# Editing a minibinder against a glutamine amidotransferase domain

The starting design is a 66-residue minibinder that lays two helices across strands and loops of its target, a glutamine amidotransferase domain-containing protein from Crocinitomicaceae.

Target sequence: MILIVDCGYSSIYKLEDLVDQYSDYKTVSIYDIQLEELQKINPKGAIISHAHISINETNVEKYIEKIEEVFKLEIPVLGIGVGHHLIGVCFNARPAFEPYRNELVDIGILQTEGIFDKLPYEVQLIKDNAGTISIPPGFQLLASSDFSINEAMKKHDKPIYGVQFIPEVSGNLGAVIMDNFVNISLHKSD

Starting binder: MAERVAQQIRYGMRVRDRRFARARASGSEAERRDAFLHFEDFVPLARRLVEDYLAAVERNGGRPVP

In silico complex, binder last:
């Protein structure tokens, strides 16, 4: 089962529909995150959703506190869009301004292991973001575009991923990425 | 792999150029800060990408890595 942490995403049902193709899921609002309840849910992986906030203009301290509770589960984590920004800030990435963009963007993948398994090195995926983040300490860069150097990242020693683009609205390529994350979560080392 | 590293460097240069252009046009302190910080982050990233590629070539007996 996959935990979906809803960060205030008006299209959360699109993420839910995509995850449901590959796994059972439970959605919890980020404001309701409590470690003891998460431990009862006992998820195999967690997704930090996209949201309708700006990492550059919003005080995110409350979000960071809740995401740190998710990290205590020591399970695979994927941050999407603003969820990617929030994970980056948890690890001291620096926010930066990029103009809002809602369109298909060419993305160059540096390494296809993990969440990009079975994908070509050049793909088109939908972005729906204002802002970006630097690569936080201890993270490996996985993908870039003409609009953001940090399109995807992975923590070096843990299965913590972030993607700037939005898999749940990116068609078949987004579905492959989600399938890969679900497989990592369900087959995390024994 | 050499081509992917080169493409990542080109992405970083295009982001750099765009941020510098925005900072010049607006005069915004925040946009100048973003441009300087990107530059400070990009140079070590580019160096590491090249170093990682050259280390992979060495592990491959000095031959290019696909």
């Amino acid at each position: 089962m996959i935990l979906i942490v809803d960060c205030g995403y008006s299209s959360i049902y699109k993420l839910e529909d995509l995850v449901d193709q590959y796994s059972d899921y439970k959605t919890v609002s980020i404001y309701d995150i409590q470690l003891e309840e998460l431990q009862k849910i006992n998820p195999k992986g967690a997704i930090i959703s996209h949201a309708h906030i700006s990492i550059n203009e919003t005080n995110v301290e409350k979000y960071i506190e809740k995401i740190e509770e998710v990290f205590k589960l020591e399970i695979p984590v994927l941050g999407i869009g603003v969820g990617h920004h929030l994970i980056g800030v948890c690890f001291n990435a620096r926010p930066a301004f990029e103009p809002y963009r809602n369109e298909l963007v060419d993305i160059g993948i540096l390494q296809t292991e993990g969440i990009f398994d079975k994908l070509p090195y050049e793909v088109q995926l939908i972005k729906d973001n204002a802002g970006t983040i630097s690569i936080p300490p201890g993270f490996q860069l996985l993908a870039s575009s003409d609009f953001s150097i940090n399109e995807a990242m992975k923590k070096h020693d843990k299965p913590i991923y972030g993607v700037q683009f939005i898999p749940e609205v990116s068609g078949n390529l987004g579905a492959v990425i989600m399938d890969n994350f679900v497989n990592i979560s369900l087959h995390k080392s024994d | 792999m050499a081509e992917r590293v080169a493409q990542q460097i080109r992405y970083g240069m295009r982001v750099r150029d765009r941020r510098f252009a925005r900072a010049r046009a607006s005069g915004s302190e925040a946009e100048r800060r973003d441009a300087f910080l990107h530059f400070e982050d990009f140079v070590p990233l580019a160096r590491r990408l090249v170093e990682d590629y050259l280390a992979a070539v060495e592990r491959n007996g000095g031959r290019p890595v696909p």

Helix 1 runs past target G108 and L110, along the S144–S148 stretch, and on to F97 and E98. Helix 2 meets target R94 and a hydrophobic patch around I135 and L141. All structures and binding outcomes here are computed, and none has been measured.

## Q8F/Y11R

Binder Q8 hydrogen-bonds to target S144 and the G108 backbone, while binder Y11 lies against target G108 and S144–D146. Say we engineer in Q8F/Y11R. Is a gain, a loss or no real change expected?

Prediction: A loss. The binder cannot be placed reliably. Phenylalanine lacks glutamine's hydrogen-bonding groups and arginine lacks tyrosine's ring, so either edit could be responsible. The starting design stays.

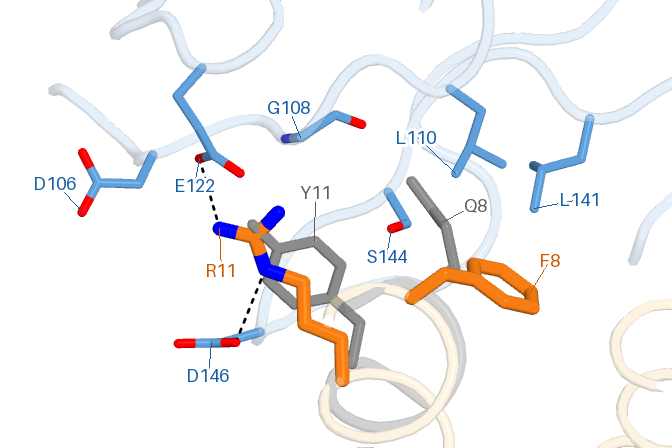
Q8F/Y11R, with old side chains in gray, new ones in orange, and target residues including G108, S144 and D146 in blue. Only one of the repeated predictions is pictured each time, with dashes for its possible hydrogen bonds; only those that persist from model to model count as bonds in the text.

## Q8H/L37D

Besides its hydrogen bonds, binder Q8 touches target L110. Binder L37 rests on target R94. Is predicted binding lost with Q8H/L37D?

Prediction: No, there is a large gain. H8 hydrogen-bonds to the backbones of target G108 and S144 and nestles against I109 and L110. D37 adds a salt bridge to target R94, and binder Q7 now bonds to target E122. A compact polar ring and a complementary charge could each help. Both edits carry forward.

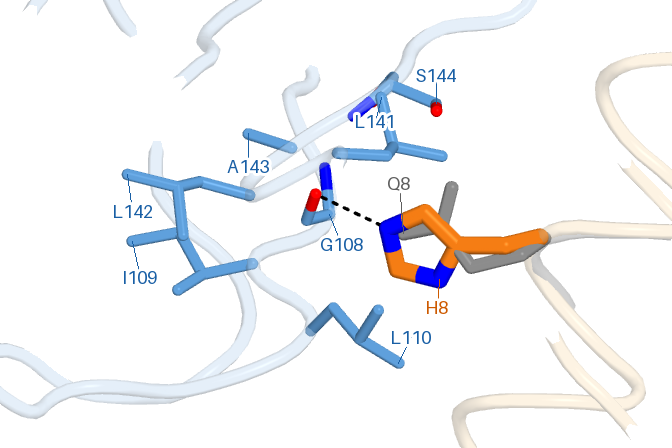
Q8H among target G108, I109, L110 and S144.

## Y11R/R18K

Binder Y11 covers target S144–D146, while binder R18 bonds to the target's D146 backbone and leans on F147. Does Y11R/R18K undermine the modelled interface of the best design so far?

Prediction: Yes, severely. No dependable pose emerges. This stretch of target may need tyrosine's flat face, arginine's reach, or both. Neither edit is kept.

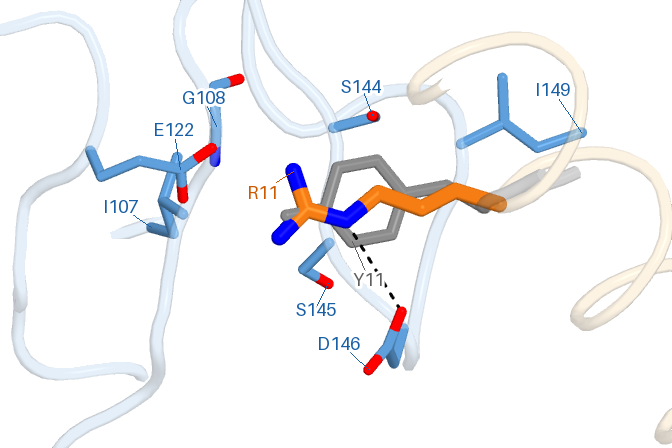
Y11R beside target S144, S145 and D146.

## V5I/D37L

Binder V5 only grazes target L110, and binder D37 forms a salt bridge with target R94. With V5I/D37L, is the binder expected to hold on more firmly?

Prediction: Yes, more firmly. I5 remains marginal, and the restored L37 lies against target R94. Binder H38 gains a bond to that residue's backbone, and binder V15 reaches target D146 and I149. The salt bridge from position 37 appears dispensable, which hints that H8 drives the earlier gain. Both edits carry forward.

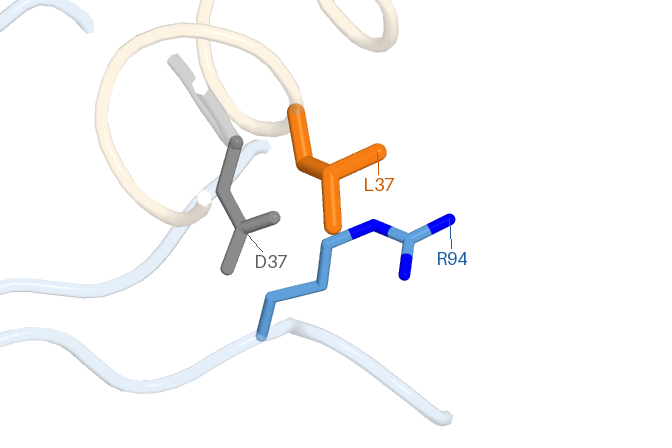
D37L next to target R94.

## I5Y/V15A

Binder I5 brushes target L110, whereas binder V15 sits against target D146–I149. What does I5Y/V15A do to computed binding?

Prediction: It weakens binding greatly, leaving the pose uncertain. Alanine may leave a gap against the target loop, or tyrosine may be too bulky at position 5. Both edits are dropped.

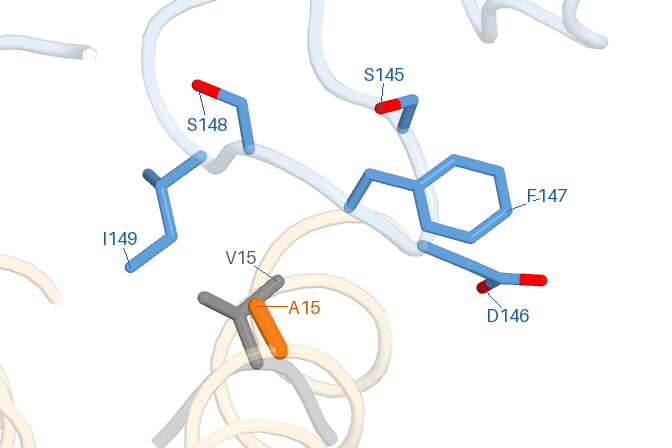
V15A facing target D146, F147, S148 and I149.

## Y11R/V15I

Together, binder Y11 and V15 cover target S144–I149. Does Y11R/V15I do anything to predicted binding at all?

Prediction: Yes, it weakens it sharply. R11 forms a salt bridge with target D146 and bonds to the S144 backbone, while I15 keeps valine's partners. Those contacts do not explain the loss. A subtle shift may matter, since binder H8 loses its bond to the target's G108 backbone. The best design so far stands.

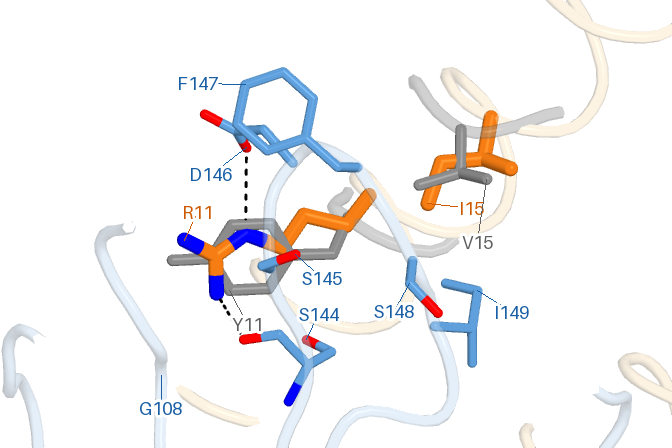
Y11R/V15I along target S144–I149.

## L37I/F39I

Binder L37 leans on target R94, and binder F39 scarcely reaches target I149. Say we introduce L37I/F39I. Does modelled binding rise, fall or stay level?

Prediction: No real change. I37 still meets target R94, while I39 has no lasting target contact. Other contacts come and go, but neither position seems to need its exact original shape. The edits are not adopted.

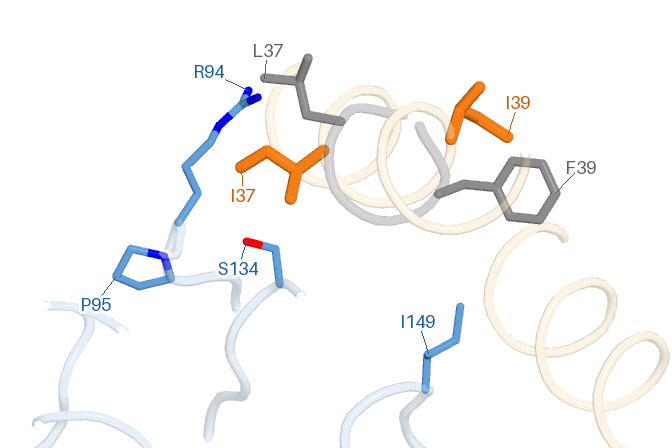
L37I/F39I with target R94 and I149.

## D34R/D41R

Binder D34 touches target A96. Binder D41 forms a salt bridge with target R94 and a hydrogen bond with S134. Is predicted binding lost with D34R/D41R?

Prediction: Yes, it declines steeply, and no trustworthy pose remains. Swapping negative charges for positive ones near target R94 probably turns attraction into repulsion. Both aspartates stay.

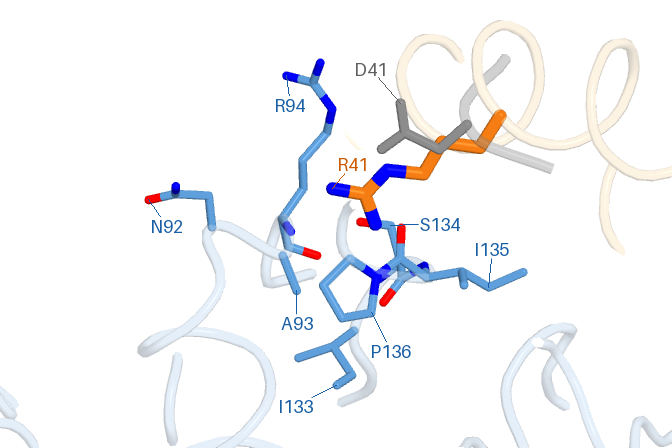
D41R laid onto the earlier design's pose, near target R94 and S134.

## Q7T/Y11N

Binder Q7 hydrogen-bonds to target E122, and binder Y11 spans target S144–D146. Is Q7T/Y11N expected to undermine what the best design so far does well?

Prediction: Yes, badly. T7 hardly reaches target E122. N11 bonds to target S144 and touches S145 but misses D146. Binder R4 and H8 also lose their bonds to the backbones of target L110 and G108. The shorter side chains may seat helix 1 less well, and neither is kept.

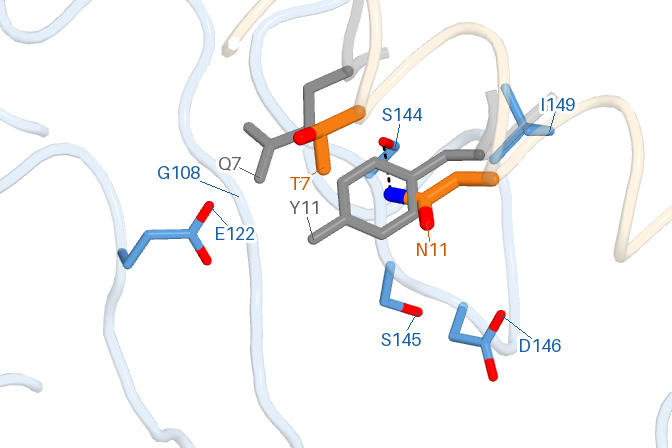
Q7T/Y11N with target E122 and S144–D146.

## I5V/R19K

Binder I5 lies at the fringe of target L110, and binder R19 makes a salt bridge with target E98. Would I5V/R19K give a firmer modelled hold?

Prediction: Yes, a firmer one. The restored V5 stays peripheral, while K19 hydrogen-bonds to the backbone of target F97. Binder A30 and E31 also settle against that phenylalanine. Lysine may let this end of the binder fit more closely, though its effect is not isolated. Both edits carry forward.

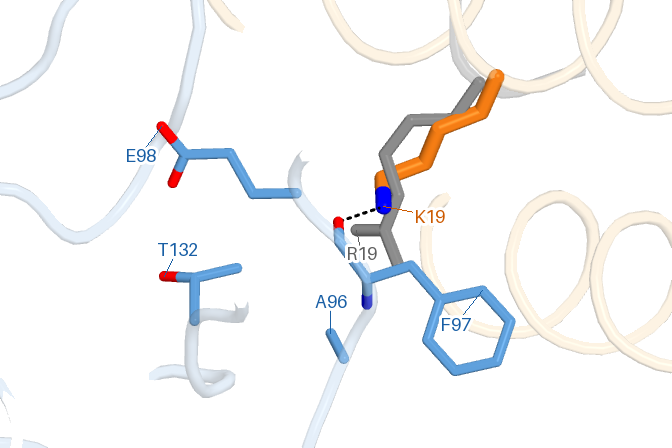
R19K near target F97 and E98.

## R4I/H8W

Binder R4 bonds to the target's L110 backbone and rests on Y121. Binder H8 bonds to the backbones of target G108 and S144. What does R4I/H8W do to computed binding?

Prediction: It weakens binding greatly, and the binder's placement is unresolved. Isoleucine cannot make arginine's hydrogen bond, and tryptophan is probably too large to reproduce histidine's. R4 and H8 remain.

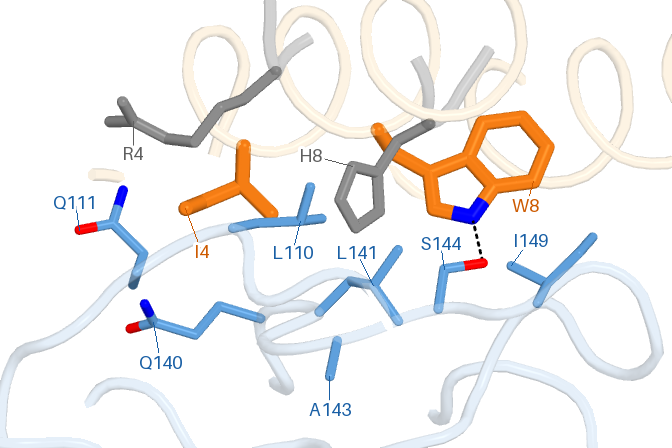
R4I/H8W near target L110, L141 and S144.

## Q7M/L37K

Binder Q7 bonds to target E122. Binder L37 touches target R94 and bonds to it through its own backbone. Does Q7M/L37K affect predicted binding at all?

Prediction: Not really, it is neutral. M7 only skims target E122, and K37 keeps leucine's contacts. A backbone bond needs no particular side chain, and lysine's hydrocarbon stem may stand in for leucine. The best design so far is unchanged.

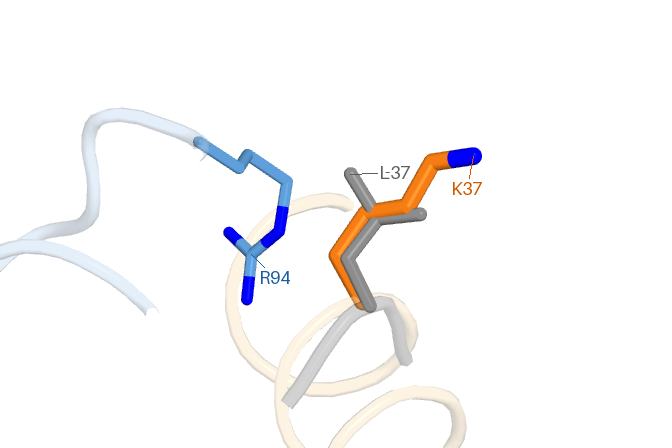
L37K alongside target R94.

## H8L/V15A

Binder H8 bridges the backbones of target G108 and S144, and binder V15 presses on target F147 and S148. Say we build H8L/V15A. Should we expect a gain, a loss or little change?

Prediction: A large loss, with no well-defined pose. Leucine's side chain cannot hydrogen-bond and alanine fills less space, so either could loosen helix 1. Both edits are discarded.

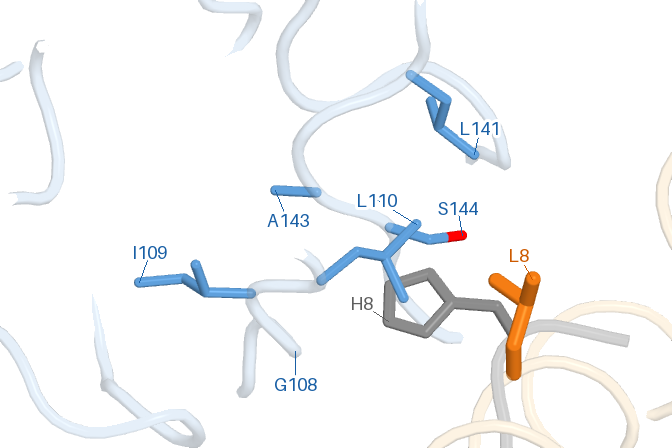
H8L among target G108, L110 and S144.

## R14H/D34I

Binder R14 forms a salt bridge with target D146. Binder D34 now forms one with target R94 and also bonds to the F97 backbone. Is modelled binding lost with R14H/D34I?

Prediction: Yes, it falls sharply, and the new contacts cannot be read with confidence. Histidine is shorter than arginine and mostly neutral, and isoleucine is nonpolar, so lost charge pairing is a likely cause. Neither edit is retained.

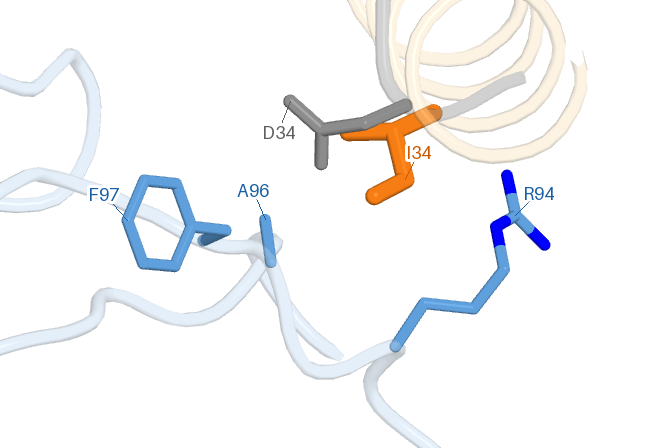
D34I beside target R94, A96 and F97.

## Q7K/E40L

Binder Q7 hydrogen-bonds to target E122, while binder E40 has no consistent target partner. Does Q7K/E40L undermine the computed binding of the best design so far?

Prediction: No, it keeps pace. K7 forms a salt bridge with target E122, L40 finds no regular partner, and binder H8 loses its bond to the target's S144 backbone. These changes may offset each other, or position 7 may simply contribute little. The edits are not carried forward.

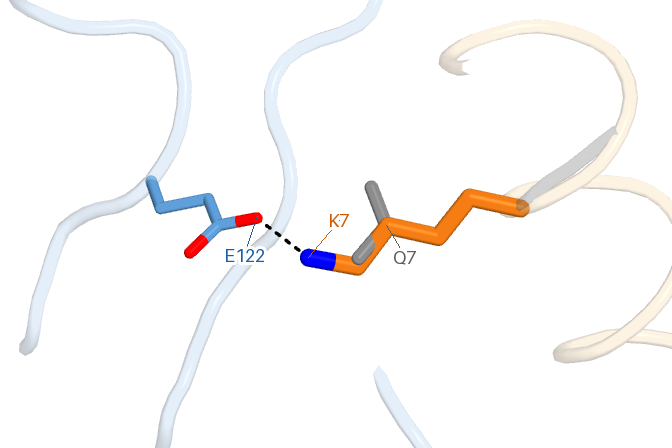
Q7K next to target E122.

## The final design

The best design overall is the one reached with I5V/R19K: MAERVAQHIRYGMRVRDRKFARARASGSEAERRDAFLHFEDFVPLARRLVEDYLAAVERNGGRPVP

With positions 5 and 37 back to their original residues, it differs from the start only by Q8H/R19K. It is predicted to bind far better than the start, and its interface is modelled with confidence.

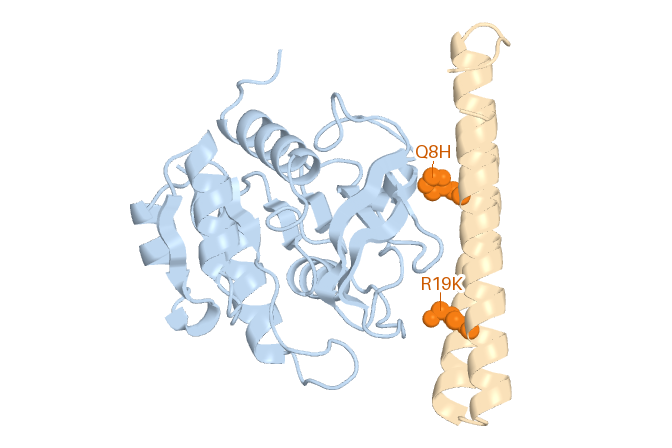
The final complex, with the target in pale blue, the binder in pale orange, and the Q8H/R19K side chains as orange spheres.

## What this target wants from a binder

On helix 1, the predictions favor side chains that hydrogen-bond to the target's backbone: a compact, polar histidine at 8 for G108 and S144, arginines at 4 and 18 for L110 and D146, and lysine at 19 for F97. They also favor covering the target's S144–S148 stretch with aromatic Y11 and branched V15, while binder R14 complements target D146.

On helix 2, they favor acidic residues at 34 and 41 beside target R94. Binder L45 meets target I135 and L141, though it is never varied. Binder positions 7, 37, 39 and 40 appear more tolerant.

Because the edits come in pairs, individual roles remain inferences. Still, the predictions argue against large hydrophobic residues at 8, arginine or asparagine at 11, alanine at 15, and removing the negative charges at 34 and 41. An added salt bridge does not reliably improve predicted binding.